The starting design was a nanobody set against the helices and one loop of an HPt domain-containing protein from Fodinibius. No experiments entered into this work: the structures and the effects on binding were all computed.

The target: MTDLSYLREIAMGDDSIVIEATEAFLENTPATIENIQKYYKDGEWQKLYKQAHKIKPNLKYMGMERAHELILDIEEQANTGKISDDLGDKISEFCSLNKQALKELSDKIEALKA

The starting nanobody: QVQLVESGGGLVQAGGSLRLSCAASGSVFGLNVMGWYRQAPGKQRELVAAILSSGRIKYADSVKGRFTISRDNAKNTVYLQMNSLKPGDTAVYYCNLFLVTPEGVTEYWGQGTQVTVSS

Backbone model:
């Protein structure tokens, strides 16, 4: 579900970059997921866009391919205001994937610090 | 917000040299990686050289010994000295910044600068 290989390659063996990037994701993603759900429900498309745009590079570097595909679509729809009937389902899947990733990454960061 | 502006590209004969610069505008501090990628027509973008804020450096095998990356942290500027240029180095060269903040990772790209090496 997550893959830190690309992040490790960019970090050139500097585990502090990997740890700090992953800790920032763990700390911020629960609130981001809540905001995405709220802004979608409330029709706050510009706020939804900003949340999607901000989390997007994090998903790439955590190797979350499906979540990254979903956020690209969420971001595009929020940017244009052209909302598909299934966007709610895509947001539900996105949030589920991120919740699973938080558990996975928490275990991985603990191992890196051991 | 950070913007990256590349400069120094151009047309050069094989065996010649060019020096690329990339200046980052705005506040850049903390753990980061600045680097150069290149993309030739019809090919995937590839890493050329990267330098961590700590000073650690990585080069693509195809440019080792010919290219030198350096950075000036006070100016938030990265340089690529390209010597012994070959026609195969012809590409658009893109500056990249990978930045780690307490709020997550952020990535910035420049618009690119063309390097053309003639036979």
């Amino acid at each position: 579900m997550t893959d830190l290989s690309y992040l490790r390659e960019i970090a050139m063996g500097d585990d502090s970059i990997v740890i700090e990037a992953t800790e920032a994701f763990l700390e911020n993603t629960p609130a981001t997921i809540e905001n995405i759900q709220k802004y979608y429900k409330d029709g706050e498309w510009q706020k939804l866009y900003k949340q999607a745009h901000k989390i997007k590079p994090n998903l790439k570097y955590m190797g979350m391919e499906r979540a990254h595909e979903l956020i690209l679509d969420i971001e595009e729809q929020a940017n244009t205001g052209k909302i598909s009937d299934d966007l709610g389902d895509k947001i539900s899947e996105f949030c589920s994937l991120n919740k699973q990733a938080l558990k996975e990454l928490s275990d991985k960061i603990e191992a890196l610090k051991a | 917000q950070v913007q990256l502006v590349e400069s120094g590209g151009g047309l050069v004969q094989a065996g010649g040299s060019l020096r690329l610069s990339c200046a980052a505008s705005g506040s850049v501090f903390g753990l980061n990686v600045m680097g150069w990628y290149r993309q030739a027509p019809g090919k995937q973008r590839e890493l050329v050289a990267a330098i961590l804020s700590s000073g650690r450096i990585k080069y693509a095998d195809s440019v080792k010994g010919r290219f030198t990356i350096s950075r000036d942290n006070a100016k938030n500027t990265v340089y690529l000295q390209m010597n012994s240029l070959k026609p195969g180095d012809t590409a658009v060269y893109y500056c990249n910044l990978f930045l780690v903040t307490p709020e997550g990772v952020t990535e910035y790209w420049g618009q690119g600068t063309q390097v053309t090496v003639s036979s």

Residues were numbered sequentially along each chain, not by an antibody scheme. In CDR3, F98 rested on the target's L7, I10 and Y61, V100 on its E20 and A21, and V105 on its A21, P57, N58 and Y61. The nanobody's E103 and E107 formed salt bridges with the target's K54 and K60. CDR1 lay against the target's I10, S16, I17 and E20, while CDR2 gathered around its loop residue M12. Every mutation was made in the nanobody, on the best design so far.

In the first round, the model suggested that P102T, in CDR3, left affinity where it was. The hydrogen bond to the target's N28 came from the backbone, and threonine made it just as proline had. The starting design stayed.

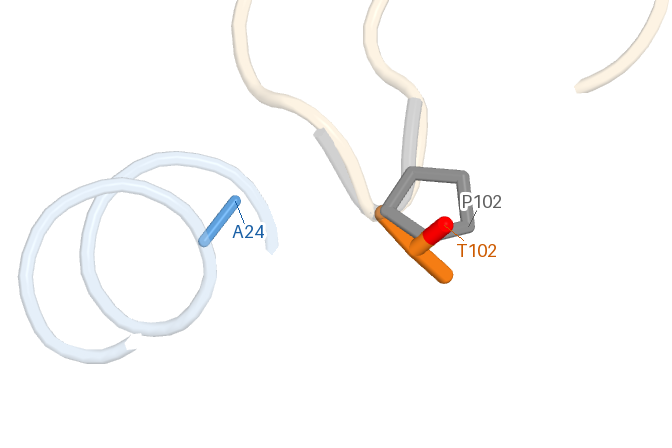
P102T beside the target's A24, with the old side chain gray, the new one orange and target residues blue. The close-ups each come from a single predicted structure, whose polar contacts are dashed; the discussion ignores those that don't recur across predictions.

Round two was V33I+V105Y, and the prediction was much weaker binding. The model could not place the nanobody reliably, so the new contacts were unknown. V33, in CDR1, had touched the target's I10. Tyrosine may have been too large for V105's niche, though either mutation could have been responsible.

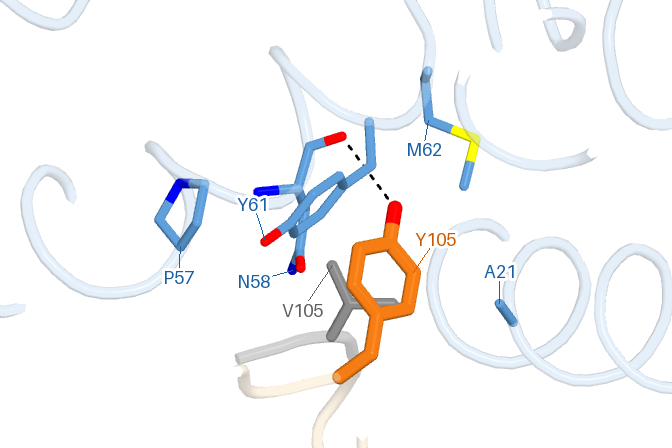
V105Y with the target's A21, P57, N58, Y61 and M62.

Following L31W+F98N+E103G, the target was expected to be bound far worse, again with no dependable structure. These mutations enlarged the CDR1 leucine lying on the target's S16, I17 and E20, removed the ring from its hydrophobic patch, and took away the charge facing its K54. Their effects could not be separated.

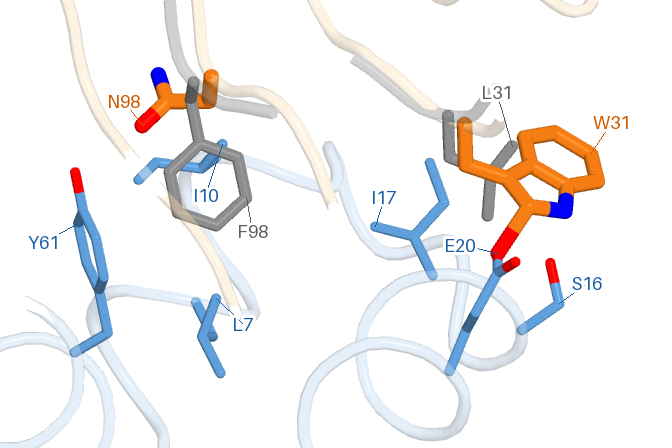
L31W and F98N with the target's L7, I10, S16, I17, E20 and Y61.

For V33I+V100I+P102D, the computed verdict was detrimental. Both isoleucines kept the old contacts and also reached the target's I17, and D102 kept the backbone bond, but V105 came off the target's P57. Perhaps the added bulk nudged CDR3, or the aspartate was unwelcome.

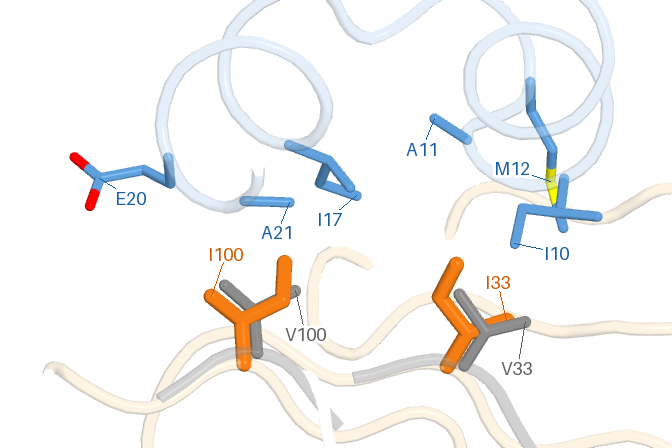
V100I and V33I with the target's I10, A11, M12, I17, E20 and A21.

In round five, L52F+S54A+V105L appeared to compromise predicted binding severely. In CDR2, L52 had lain on the target's M12, D14 and I17, while S54 only grazed D14. No trustworthy arrangement emerged, so crowding by the phenylalanine or a poorly fitting leucine at 105 remained conjectures.

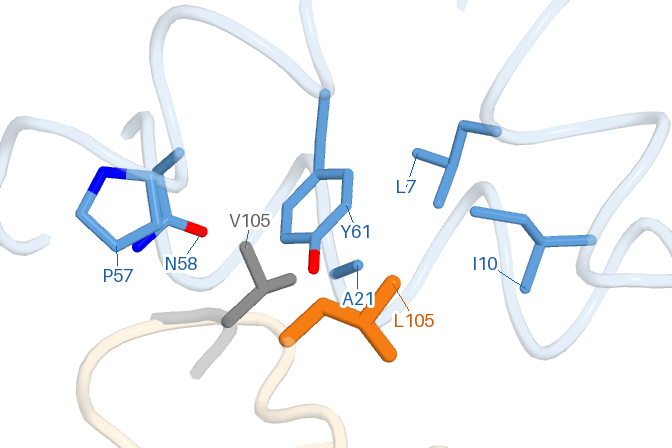
V105L with the target's L7, I10, A21, P57, N58 and Y61.

The model suggested that V100A left affinity far lower than before. Alanine still touched the target's E20 but no longer reached A21. Because this mutation came alone, it was especially informative: valine's two methyl groups probably filled a space against the helix that alanine left open.

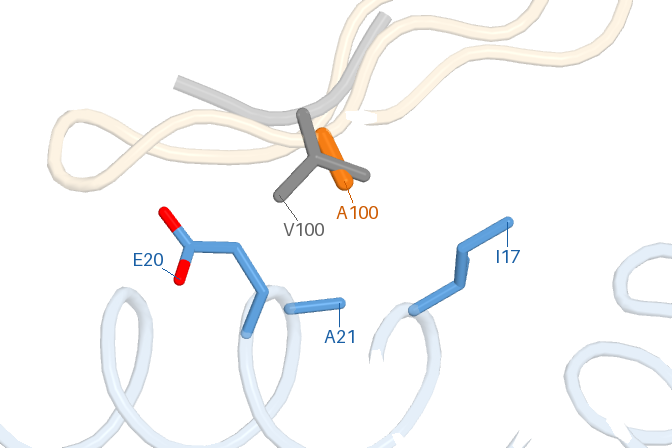
V100A with the target's I17, E20 and A21.

With S54N+P102V+E103K, the forecast was weaker binding. N54 still only brushed the target's D14, and V102 kept the backbone bond. K103 gained a backbone bond to the target's N28 but lost the salt bridge to K54, and V105 slipped off P57. Putting a positive charge near a lysine was a plausible, though not isolated, cause.

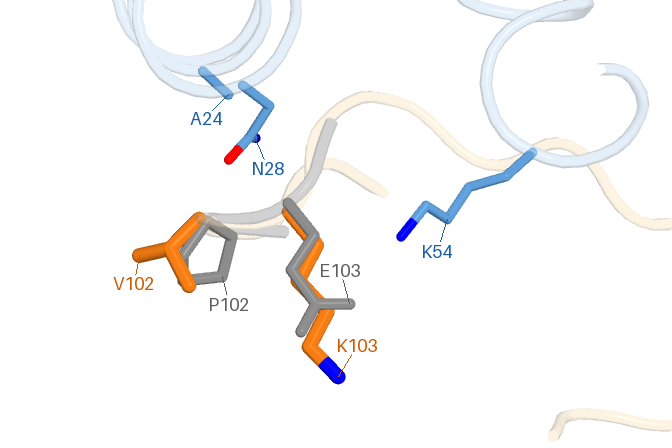
P102V and E103K with the target's A24, N28 and K54.

After P102G, the model had the target bound about as well as by the starting design, which was retained. Even with no side chain, position 102 held its bond to the target's N28. The backbone of E103 also bonded there, and the nanobody's R56 touched the target's D14, without evident benefit.

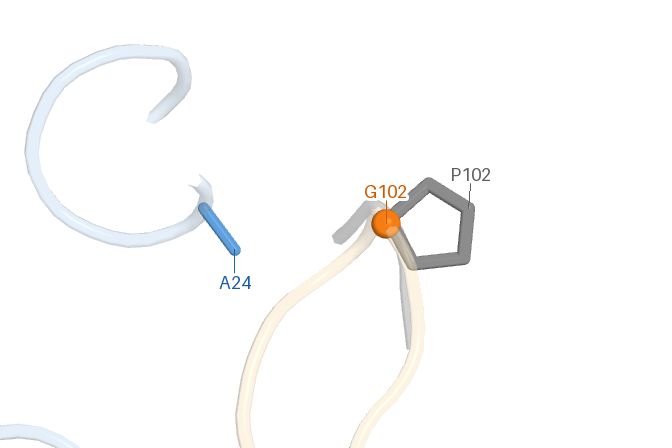
P102G beside the target's A24.

Round nine tested L52N, and the computed verdict was beneficial. Asparagine kept the contact with the target's M12 and gave up those with D14 and I17. A polar amide may have suited the neighborhood of the charged D14 better than leucine did, although no new hydrogen bond appeared to confirm that. This became the best design so far.

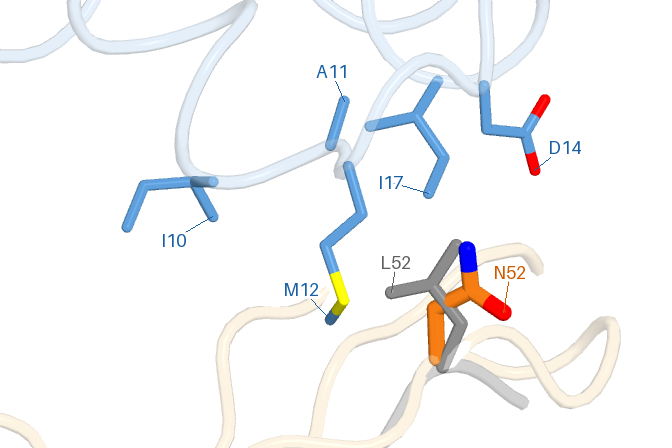
L52N with the target's I10, A11, M12, D14 and I17.

In the predictions, L31A+P102G appeared to compromise binding. Alanine lost leucine's hold on the target's S16, I17 and E20, and the side chain of V105 left P57 and N58, while G102 kept its backbone bond. Since P102G had been neutral earlier, suspicion fell mainly on L31A.

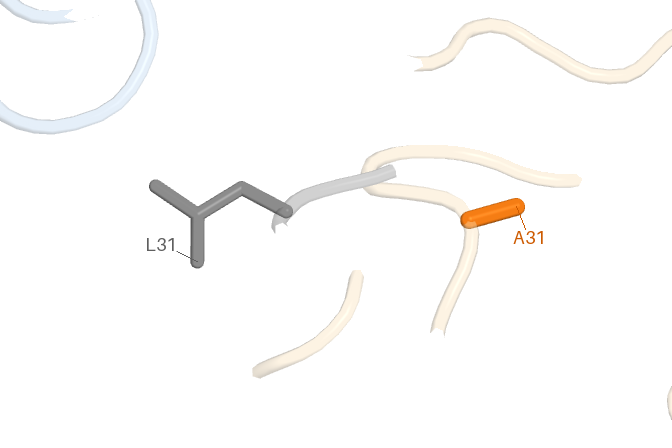
L31A, with the old binder laid onto the new pose and no target residue close enough to draw.

The model suggested that G30S+L31I+S54G left affinity essentially unchanged. None of the new residues touched the target consistently, so leucine's contacts were lost here too. This time, however, the nanobody's N32 settled on the target's I17 and hydrogen-bonded to E20, which may have compensated. The L52N design stayed.

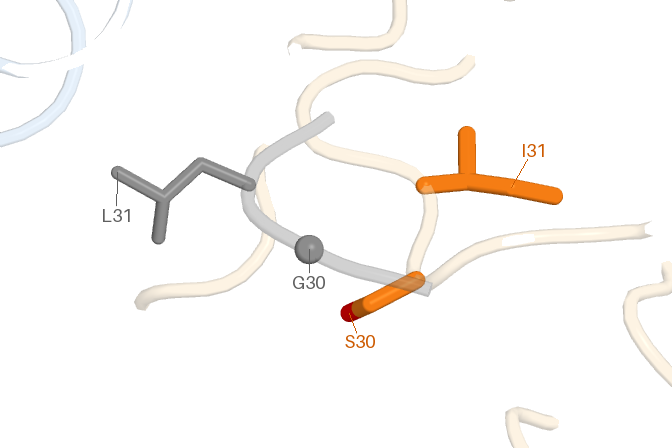
L31I and G30S, with the old binder laid onto the new pose and no target residue close enough to draw.

Round twelve was L31T+V105Q, and the expectation was much weaker binding. T31 left the target's S16 but touched I17 and hydrogen-bonded to E20. Q105 bonded to the backbone of the target's A21, stayed against Y61 and kept its backbone bond to N58, but stopped packing against P57 and N58. The new hydrogen bonds perhaps failed to repay the cost of burying polar groups.

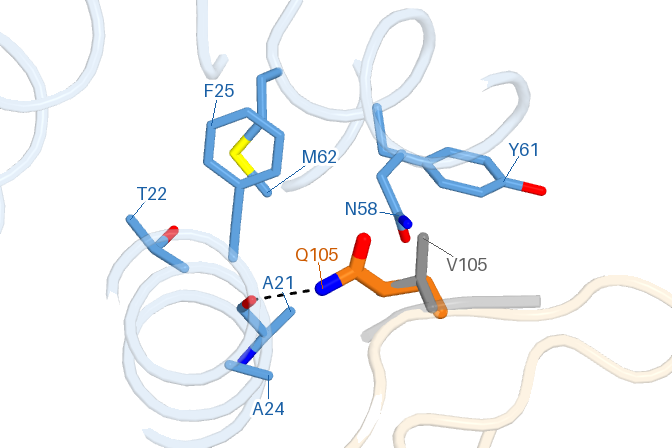
V105Q with the target's A21, T22, A24, F25, N58, Y61 and M62.

Following P102K+V105I, the target was predicted to be bound better than by the best design so far. K102 made the usual backbone bond, and E103's salt bridge to the target's K54, seen at the start, returned. I105 kept valine's contacts except P57. Isoleucine retains valine's branch next to the backbone and adds a carbon, which may have improved the fit, but the lysine could have shared the credit. Both were carried forward.

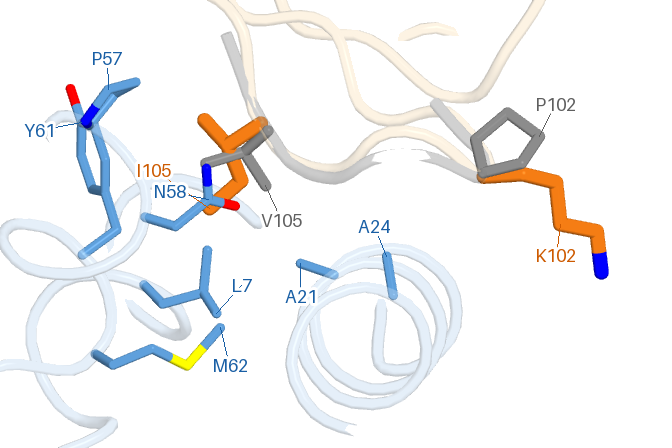
V105I and P102K with the target's L7, A21, A24, P57, N58, Y61 and M62.

For G30S alone, the computed effect was inconsequential. Neither glycine nor serine at this CDR1 position made lasting contact with the target, and the mutation was set aside.

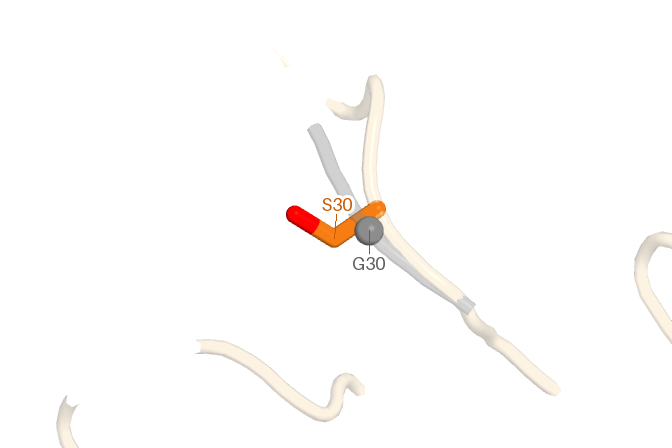
G30S, with no target residue close enough to draw.

In round fifteen, V28I+G30S+L99Y appeared to boost predicted binding. None of these positions, two in CDR1 and one in CDR3, held the target before or after. Instead, the framework joined in: Y37 hydrogen-bonded to the target's Y6 and L47 met its I10, while I105's side chain left N58. The mutations may have adjusted the loops and so the seating of the nanobody, although G30S alone had done little. All three were kept.

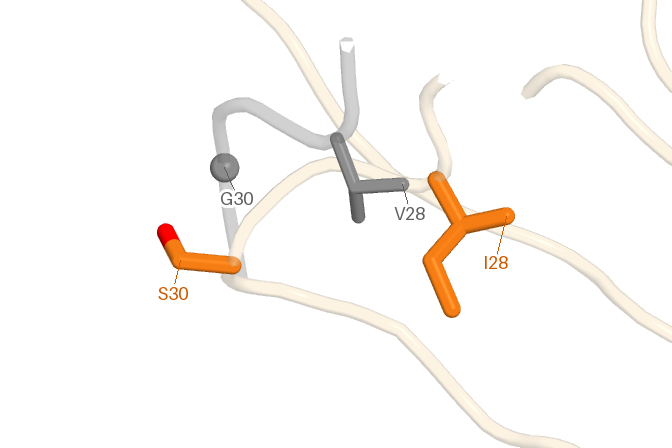
V28I and G30S, with no target residue close enough to draw.

The model suggested that N52L+F98K left affinity far lower. The restored leucine touched the target's I17 instead of M12. F98 had by then spanned the target's L7, I10, I17 and Y61, and lysine reached only I10 and Y61. Both framework contacts vanished, as did L31's contact with the target's S16. A charge on that hydrophobic patch was probably costly, on top of undoing a favorable mutation.

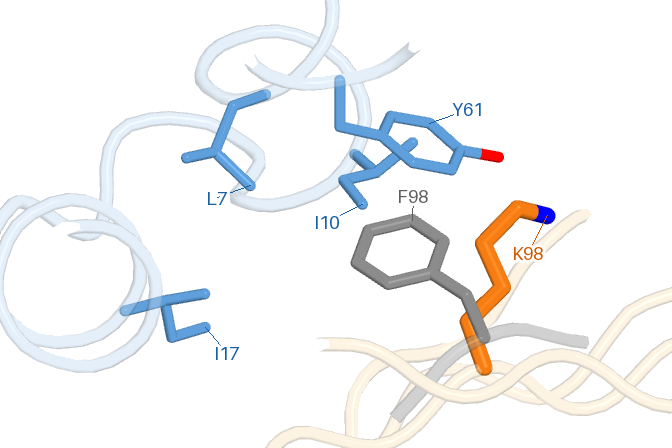
F98K with the target's L7, I10, I17 and Y61.

With V33W+V100F, the prediction was much weaker binding, and the model found no convincing way to seat the nanobody. V33 had been resting on the target's M12, and V100 on its E20 and A21. Large rings probably overfilled one or both sites.

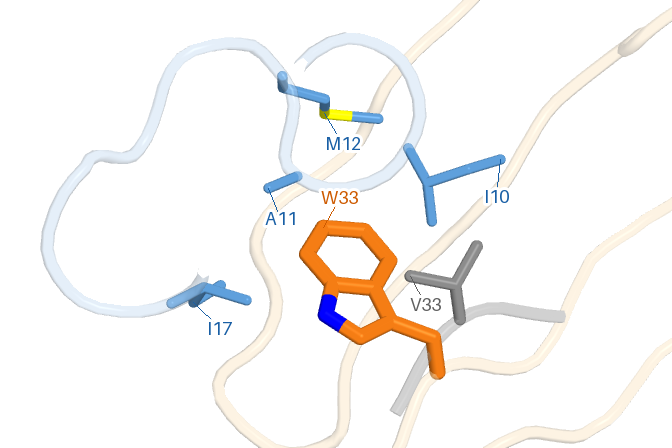
V33W with the target's I10, A11, M12 and I17.

The best design overall was therefore the one from round fifteen, carrying V28I+G30S+L52N+L99Y+P102K+V105I. Its interface was modelled confidently, and it was predicted to bind far better than the start.

Its sequence: QVQLVESGGGLVQAGGSLRLSCAASGSIFSLNVMGWYRQAPGKQRELVAAINSSGRIKYADSVKGRFTISRDNAKNTVYLQMNSLKPGDTAVYYCNLFYVTKEGITEYWGQGTQVTVSS

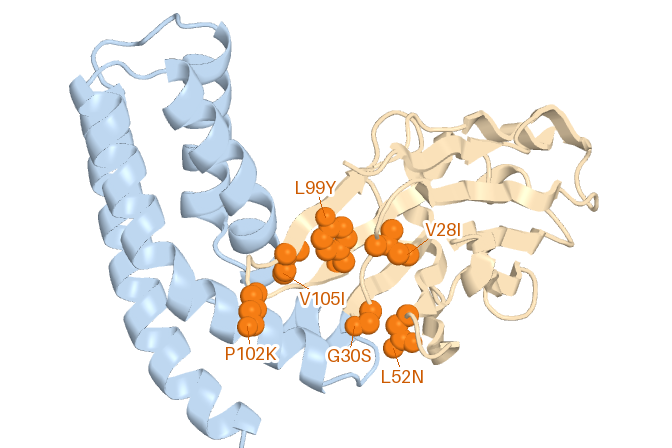
The whole final complex, with the target pale blue, the nanobody pale orange and side chains that differ from the start as orange spheres.

So what did this target want? The predictions favored a hydrophobic core supplied by CDR3: phenylalanine at 98 over the target's L7, I10, I17 and Y61, valine at 100 against its E20 and A21, and isoleucine or valine at 105 between its A21 and Y61. Around that core, the favored design kept E103 and E107 opposite the target's K54 and K60, and backbone bonds from 102 and 105 to its N28 and N58. The side chain at 102 mattered little in single mutations.

Elsewhere, the predictions preferred asparagine to leucine at 52, alongside V33, R56 and K58 around the target's M12. They favored keeping the target's I17 and E20 covered, by L31 or its neighbor N32, and the best design also engaged the target's Y6 and I10 through framework Y37 and L47.

The clearest thing to avoid was shrinking 100 to alanine. Large rings at 33, 52, 100 or 105, polar residues at 98 or 105, and loss of the acid at 103 also accompanied poorer predicted binding, though always in combination with other mutations. Throughout, the predictions seemed to reward a close fit more than simply touching more of the target.